# Fitting a minibinder to a bacterial RNase H domain

A phenylalanine on one of the target's helices stands out in this site, with four hydrophobic side chains of the starting binder gathered around it. The target is a bacterial RNase H type-1 domain-containing protein, and its partner is a 92-residue minibinder. Every structure and binding change here is computed, not measured.

Target sequence: MSKVIIYTDGGARGNPGPAGAGVVIADEQGNVLKEISQFLGTRTNNWAEYQAIILGLQYLKKFLGKEKLQKSSVEVHTDSELVVKQLRGEYQVKKETLFSQFIAVNNMRVTDFPNITFTHVRREKNKKADKLANDAMDRGENSKENMSLSL

Starting binder: NDNEPLPPILDGGEWKAESDEDSNFTLEERLEILQEAARSLALSIRVYEANKGKMTKGQRMYERLMIEMLKLIHPGAQKFYLEQKAKDEAAQ

Co-folded model of the target and the binder:
Amino acid sequence: MSKVIIYTDGGARGNPGPAGAGVVIADEQGNVLKEISQFLGTRTNNWAEYQAIILGLQYLKKFLGKEKLQKSSVEVHTDSELVVKQLRGEYQVKKETLFSQFIAVNNMRVTDFPNITFTHVRREKNKKADKLANDAMDRGENSKENMSLSL
Amino acid sequence: NDNEPLPPILDGGEWKAESDEDSNFTLEERLEILQEAARSLALSIRVYEANKGKMTKGQRMYERLMIEMLKLIHPGAQKFYLEQKAKDEAAQ
Repeated sequence: MSKVIIYTDGGARGNPGPAGAGVVIADEQGNVLKEISQFLGTRTNNWAEYQAIILGLQYLKKFLGKEKLQKSSVEVHTDSELVVKQLRGEYQVKKETLFSQFIAVNNMRVTDFPNITFTHVRREKNKKADKLANDAMDRGENSKENMSLSL
Repeated sequence: NDNEPLPPILDGGEWKAESDEDSNFTLEERLEILQEAARSLALSIRVYEANKGKMTKGQRMYERLMIEMLKLIHPGAQKFYLEQKAKDEAAQ
């Protein structure tokens, strides 16, 4: 059974505000298989955290395909203790804005990811994903500034 | 087997809630989320039952979380879910 680690970080500048997702997918040896850096538009911090997880899982499903994915161990690492505990069933999901995302993760777990875990890591151990999320927010804000200048 | 009692579900009380505007769905949006959540729970049960006939502790924990989420969306949803779950199990 192969092992894949997905490092995710989501954030927003304001709550809500310009938001970004950062994802690093690596093998057990630490070789980076994929990096994702995506501007999310205007979102909340927690929405962005969930979206980063969804992006990572969607990519890994496409990359490995169903047969390999069924034989893979997947660990999701994020610096959001709340999201990890919600996905472990330890904390309530009270915000309706997160329901559709929580449901989407659950559906993927059940149908596509038989061997998945969610682990809270400190921000210092998630720096690459954090940088990718911040880079995405910077690109989104810089595009807005460039549009303003051209007007 | 995983018939042991579940630990208490926590509300994450130190977690700051998003603004009230972020949580204001229309009735139609709430019904759609309710229906999707009910289908997701039924799918989970069907898949787990097909594999071993019982859910693990972790699976029971997140099923419980979805039921609590349904109660926030629609107070009668637990009754609807339980009726649908029993119907789906009888069809297996």

Each variant makes substitutions in the current lead, the best binder so far.

## 1. Ser40→Val and Ser44→Asn

Problem: In the binder's first helix, Ser40 and Ser44 hydrogen-bond to target Asn107 and Asn106, respectively. Should these substitutions go into affinity maturation?

Solution: No; they are predicted to undermine binding severely, leaving no reliable pose. Valine cannot replace serine's hydrogen bond, which may matter, but neither substitution is isolated.

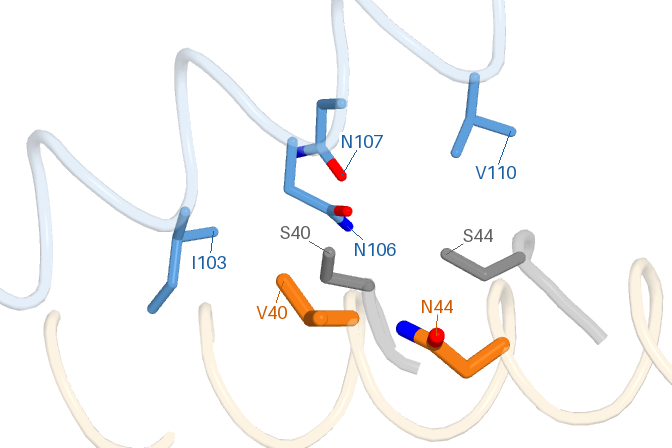
Ser40→Val and Ser44→Asn overlaid on the earlier pose near target Asn106 and Asn107, with old side chains gray, new ones orange and target residues blue. Each close-up shows one of several predicted models, with close polar atoms joined by dashes; a bond that most other predictions lack is treated as absent in the text.

## 2. Arg30→Lys

Problem: Binder Arg30, in the first helix, forms a salt bridge with target Glu96. Is lysine's effect on affinity positive, negative or null?

Solution: Strongly negative in the prediction, with no dependable placement of the binder. Lysine keeps the charge, so arginine's hydrogen-bonding geometry probably matters.

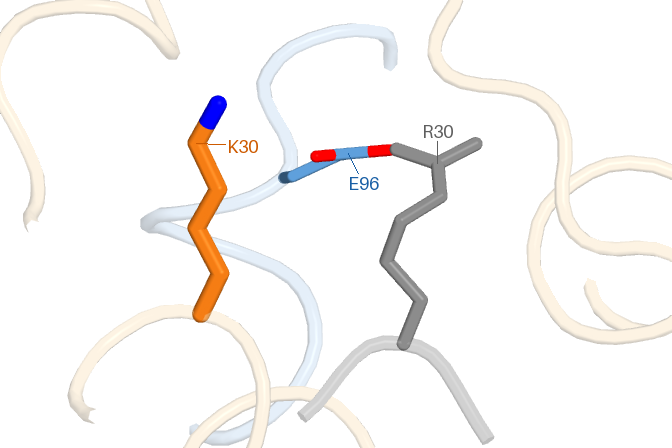
Arg30→Lys overlaid on the earlier pose beside target Glu96.

## 3. Ser44→Phe

Problem: Binder Ser44 hydrogen-bonds to target Asn106. How does phenylalanine here affect recognition?

Solution: Predicted recognition improves, and this variant becomes the current lead. The ring rests against target Val110, plausibly burying enough hydrophobic surface to repay the lost bond, although binder Trp15 loses contact with target Lys95 and Leu98.

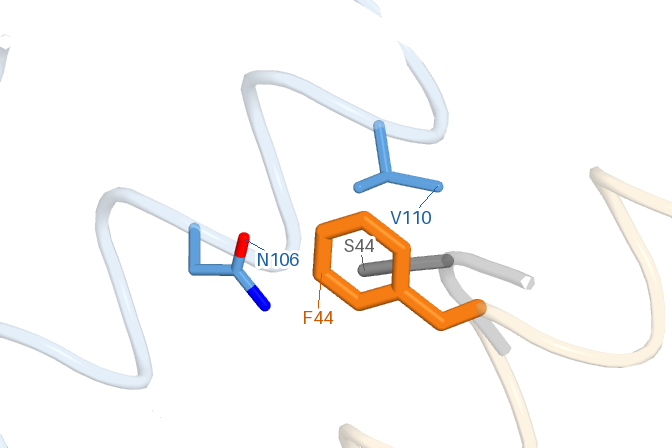
Ser44→Phe with target Asn106 and Val110.

## 4. Asp20→Ala, Glu21→Leu and Met61→His

Problem: Binder loop residues Asp20 and Glu21 graze target Lys95, with Asp20 also brushing target Asn15. Met61, in the binder's second helix, meets target Gly89. Good idea or bad idea to replace them?

Solution: Bad idea; predicted binding drops sharply and the pose becomes uncertain. Removing two negative charges near a lysine could hurt, as could losing methionine's flexible packing.

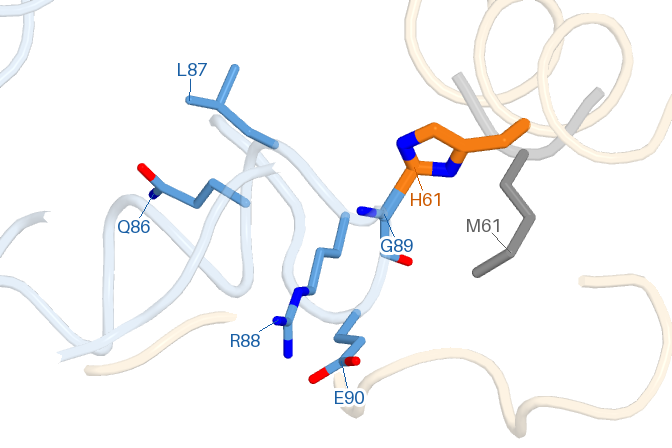
Met61→His near target Arg88, Gly89 and Glu90.

## 5. Glu18→Asn and Arg30→Asn

Problem: Binder loop residue Glu18 lightly touches target Asn15 and Asn46, while binder Arg30 pairs with target Glu96. Does this variant give the target a stronger partner?

Solution: No, a much weaker one is predicted, with no trustworthy pose. Short, neutral asparagine probably cannot hold Glu96, though the loop substitution may contribute.

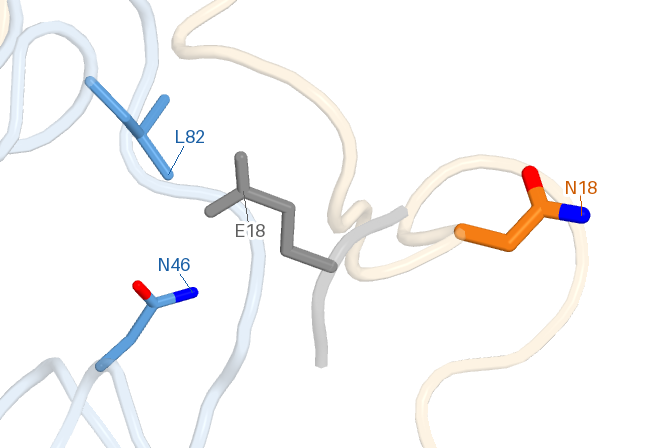
Glu18→Asn overlaid on the earlier pose near target Asn46 and Leu82.

## 6. Phe25→Leu, Glu36→Gln and Tyr62→Gln

Problem: The binder's loop Phe25 contacts target Glu96 and Thr97. Its first-helix Glu36 hydrogen-bonds to target Ser100 and touches Ile103, and its second-helix Tyr62 lies against target Phe102, Asn106 and Arg109. Should this trio go forward?

Solution: Yes; it is predicted to boost binding and becomes the current lead. Of those partners, Leu25 keeps Glu96, Gln36 keeps both, and Gln62 keeps only Arg109. These thinner contacts do not explain the gain.

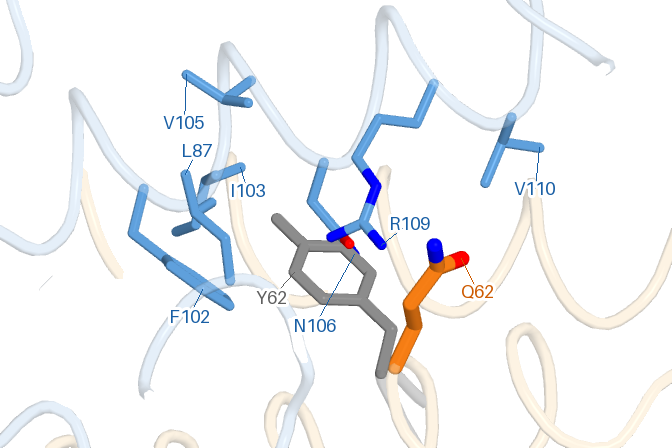
Tyr62→Gln with target Phe102, Asn106 and Arg109.

## 7. Leu10→Glu and Gln62→Tyr

Problem: Binder loop residue Leu10 pairs its backbone with those of target Glu90 and Gln92 and touches target Tyr91. Binder Gln62 meets target Arg109. Is the effect positive, negative or null?

Solution: Negative, by a large computed margin. Glu10 keeps the loop contacts, and Tyr62 adds packing with target Asn106 and a hydrogen bond to Arg109. However, binder Phe44 and Leu72 lose target Asn106 and Lys94, respectively. Those losses, or repulsion between Glu10 and target Glu90, may be responsible.

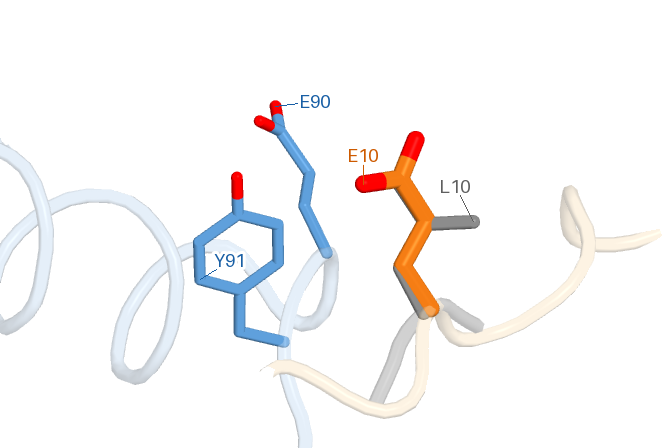
Leu10→Glu with target Glu90 and Tyr91.

## 8. Arg30→Lys and Phe80→Asn

Problem: Binder Arg30 bridges to target Glu96, while Phe80, in the binder's second helix, has no lasting target contact. What happens to recognition?

Solution: Modelled recognition suffers greatly. Lys30 only skims Glu96, Asn80 finds no steady partner, and binder Met69 loses target Val93. The broken salt bridge is the likely cause, since lysine alone is already damaging in variant 2.

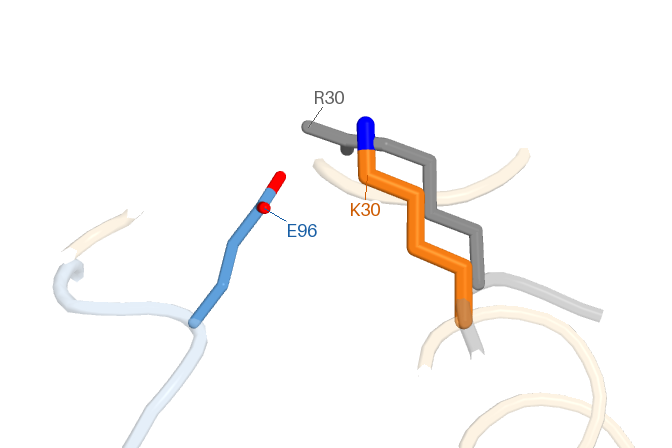
Arg30→Lys beside target Glu96.

## 9. Leu10→Glu and Lys16→Gln

Problem: Binder Leu10 lies along target Glu90, Tyr91 and Gln92, while Lys16, in the same binder loop, has no regular target partner. Good idea or bad idea?

Solution: Neither, really; predicted binding holds steady, and the current lead stays. Glu10 retains the contacts. Gln16 touches target Leu82 and Lys94 and hydrogen-bonds to the target backbone at Gln92 and Lys94, while binder Leu72 loses Lys94. A gain from glutamine may be cancelling a cost from glutamate.

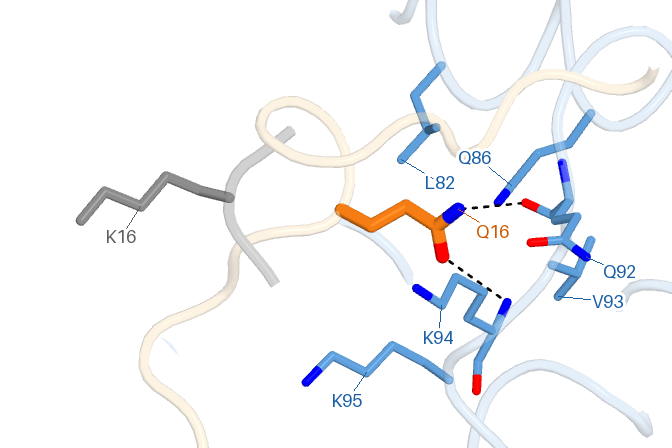
Lys16→Gln near target Leu82, Gln92 and Lys94, with the old binder overlaid on the new pose.

## 10. Phe44→Asn and Gln62→Tyr

Problem: Binder Phe44 now covers target Asn106 and Val110, and binder Gln62 touches target Arg109. Does this pair make a stronger partner than the current lead?

Solution: Yes, a stronger one is predicted, and both substitutions are kept. Asn44 hydrogen-bonds to Asn106. Tyr62 bonds to the backbone of target Leu87 and lies against target Arg88 and Arg109. Binder Glu63 gains a salt bridge to Arg109, and packing is redistributed along the second helix. Both new residues appear in earlier losing variants, so their value probably depends on their neighbours.

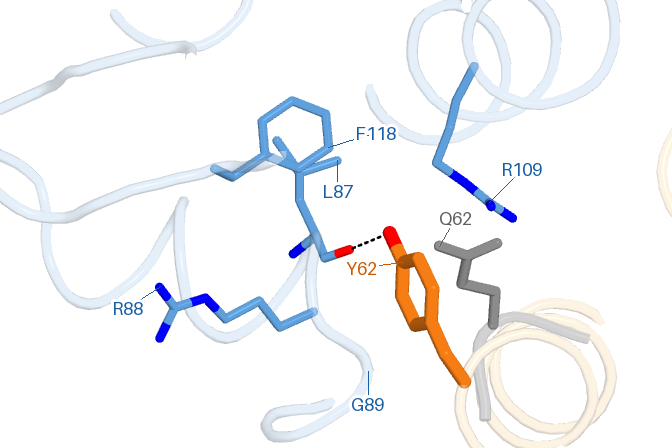
Gln62→Tyr near target Leu87, Arg88 and Arg109, with the old binder overlaid on the new pose.

## 11. Arg30→His and Leu65→Asn

Problem: Binder Arg30 pairs with target Glu96, and Leu65, in the binder's second helix, grazes target Arg88 and Gly89. Should these substitutions advance?

Solution: Optional; predicted binding seems unaffected, and they are not kept. His30 touches and hydrogen-bonds to Glu96, Asn65 bonds to Gly89's backbone, and binder Asp20 gains a salt bridge with target Lys95. These may offset losing arginine's bridge.

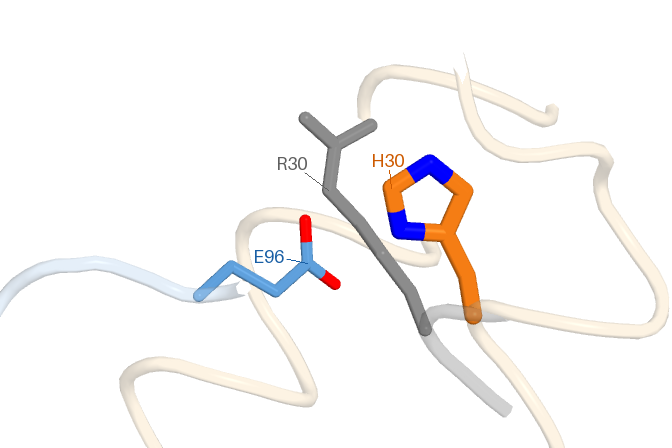
Arg30→His beside target Glu96.

## 12. Asp11→Leu and Asp22→Leu

Problem: In the binder's loop, Asp11 forms a salt bridge with target Lys94, and Asp22 brushes target Thr44 and Thr97. Is the effect on affinity positive, negative or null?

Solution: The computed effect is heavily negative, and no convincing pose emerges. Leucine cannot pair with lysine's charge, a plausible cause, though either substitution could also disturb the loop's shape.

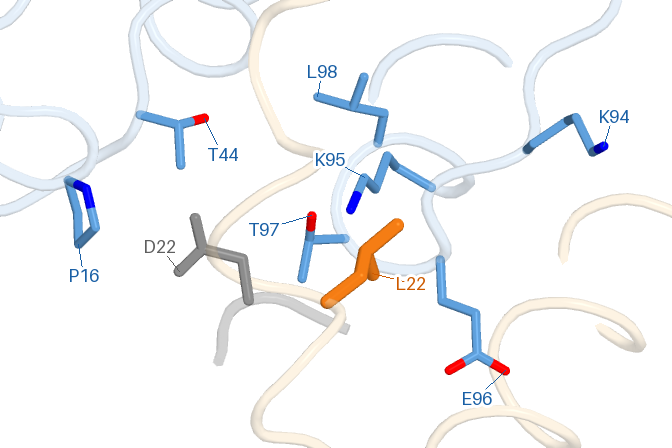
Asp22→Leu overlaid on the earlier pose near target Thr44 and Thr97.

## 13. Glu14→Trp and Met69→Val

Problem: Binder loop residue Glu14 skims target Lys94. Met69, in the binder's second helix, nestles among target Gln86, Gly89, Tyr91, Gln92 and Phe102. How does recognition respond?

Solution: Predicted recognition suffers badly. Trp14 makes no stable contact, Val69 meets only target Phe99, and the pose shifts, separating binder Ile9 from target Tyr91 and binder Glu18 from target Asn46. Valine is probably too short to fill methionine's place, but tryptophan may share the blame.

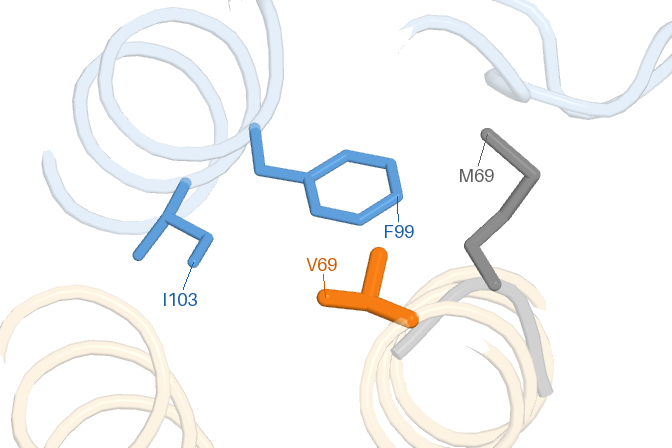
Met69→Val near target Phe99 and Ile103, with the old binder overlaid on the new pose.

## 14. Lys16→Gln and Phe80→Asn

Problem: Neither binder Lys16 nor Phe80 steadily touches the target. Good idea or bad idea to swap them?

Solution: Good idea; predicted affinity rises, giving a new current lead. Gln16 repeats its contacts from variant 9, and its backbone bonds to target Lys95. Asn80 hydrogen-bonds to target Glu96, and binder Trp15 gains target Lys85. Amides both donate and accept hydrogen bonds, which likely suits this polar stretch, though neither earns sole credit.

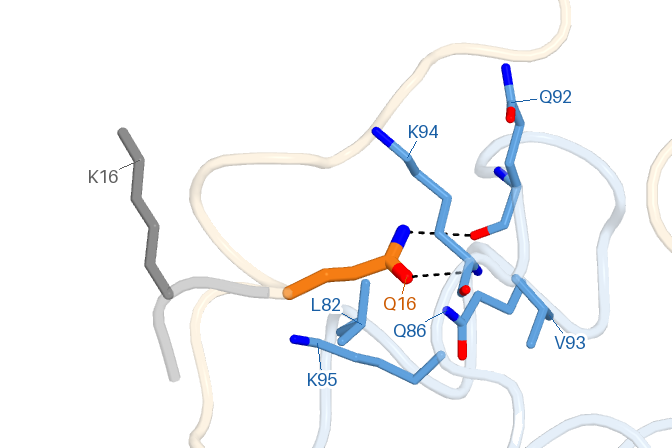
Lys16→Gln near target Gln92, Lys94 and Lys95, with the old binder overlaid on the new pose.

## 15. Leu10→Tyr and Val47→Trp

Problem: Binder Leu10 runs along target Glu90 to Gln92, and Val47, in the binder's first helix, touches target Val110. Do aromatic rings give a stronger partner?

Solution: No, an equivalent one is expected, so the current lead stands. Both positions keep their partners, while binder Glu18 loses a backbone hydrogen bond to target Lys95. The extra bulk apparently adds little.

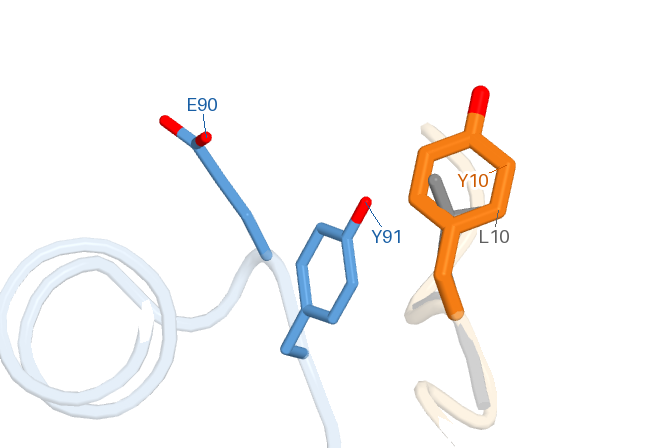
Leu10→Tyr with target Glu90 and Tyr91.

## What this target wants

The best design is variant 14, predicted to bind far better than the start. It carries Lys16→Gln, Phe25→Leu, Glu36→Gln, Ser44→Asn and Phe80→Asn, with Tyr62 restored.

Final binder: NDNEPLPPILDGGEWQAESDEDSNLTLEERLEILQQAARSLALNIRVYEANKGKMTKGQRMYERLMIEMLKLIHPGAQKNYLEQKAKDEAAQ

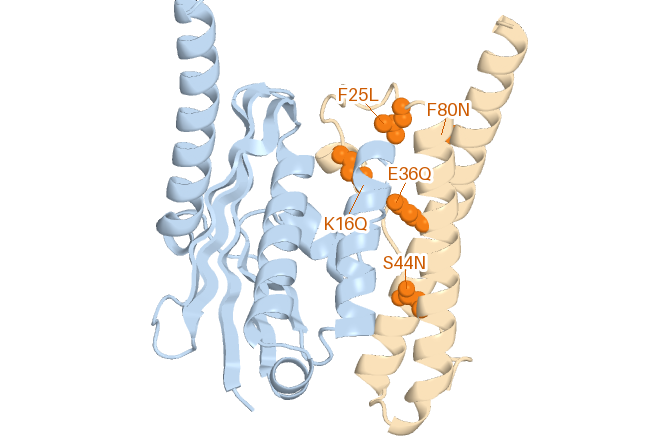
The final complex, with the target pale blue, the binder pale orange and side chains that differ from the start as orange spheres.

The predictions favor a hydrophobic centre, with binder Ile33, Met66, Met69 and Ile73 around target Phe99 and Phe102, and a long, flexible side chain at 69. Around it they favor matched charges: binder Asp11, Arg30 and Glu63 facing target Lys94, Glu96 and Arg109. Hydrogen bonds complete the interface, with binder Ser40 and Asn44 meeting target Asn107 and Asn106, and binder Gln16, Tyr62 and the backbone at 10 engaging the target's backbone.

The clearest thing to avoid is lysine at binder position 30. Combined substitutions also caution against valine at 40 or 69, glutamate at 10, and hydrophobic replacements for the loop's acidic residues. Larger rings at 10 and 47 together bring no predicted benefit.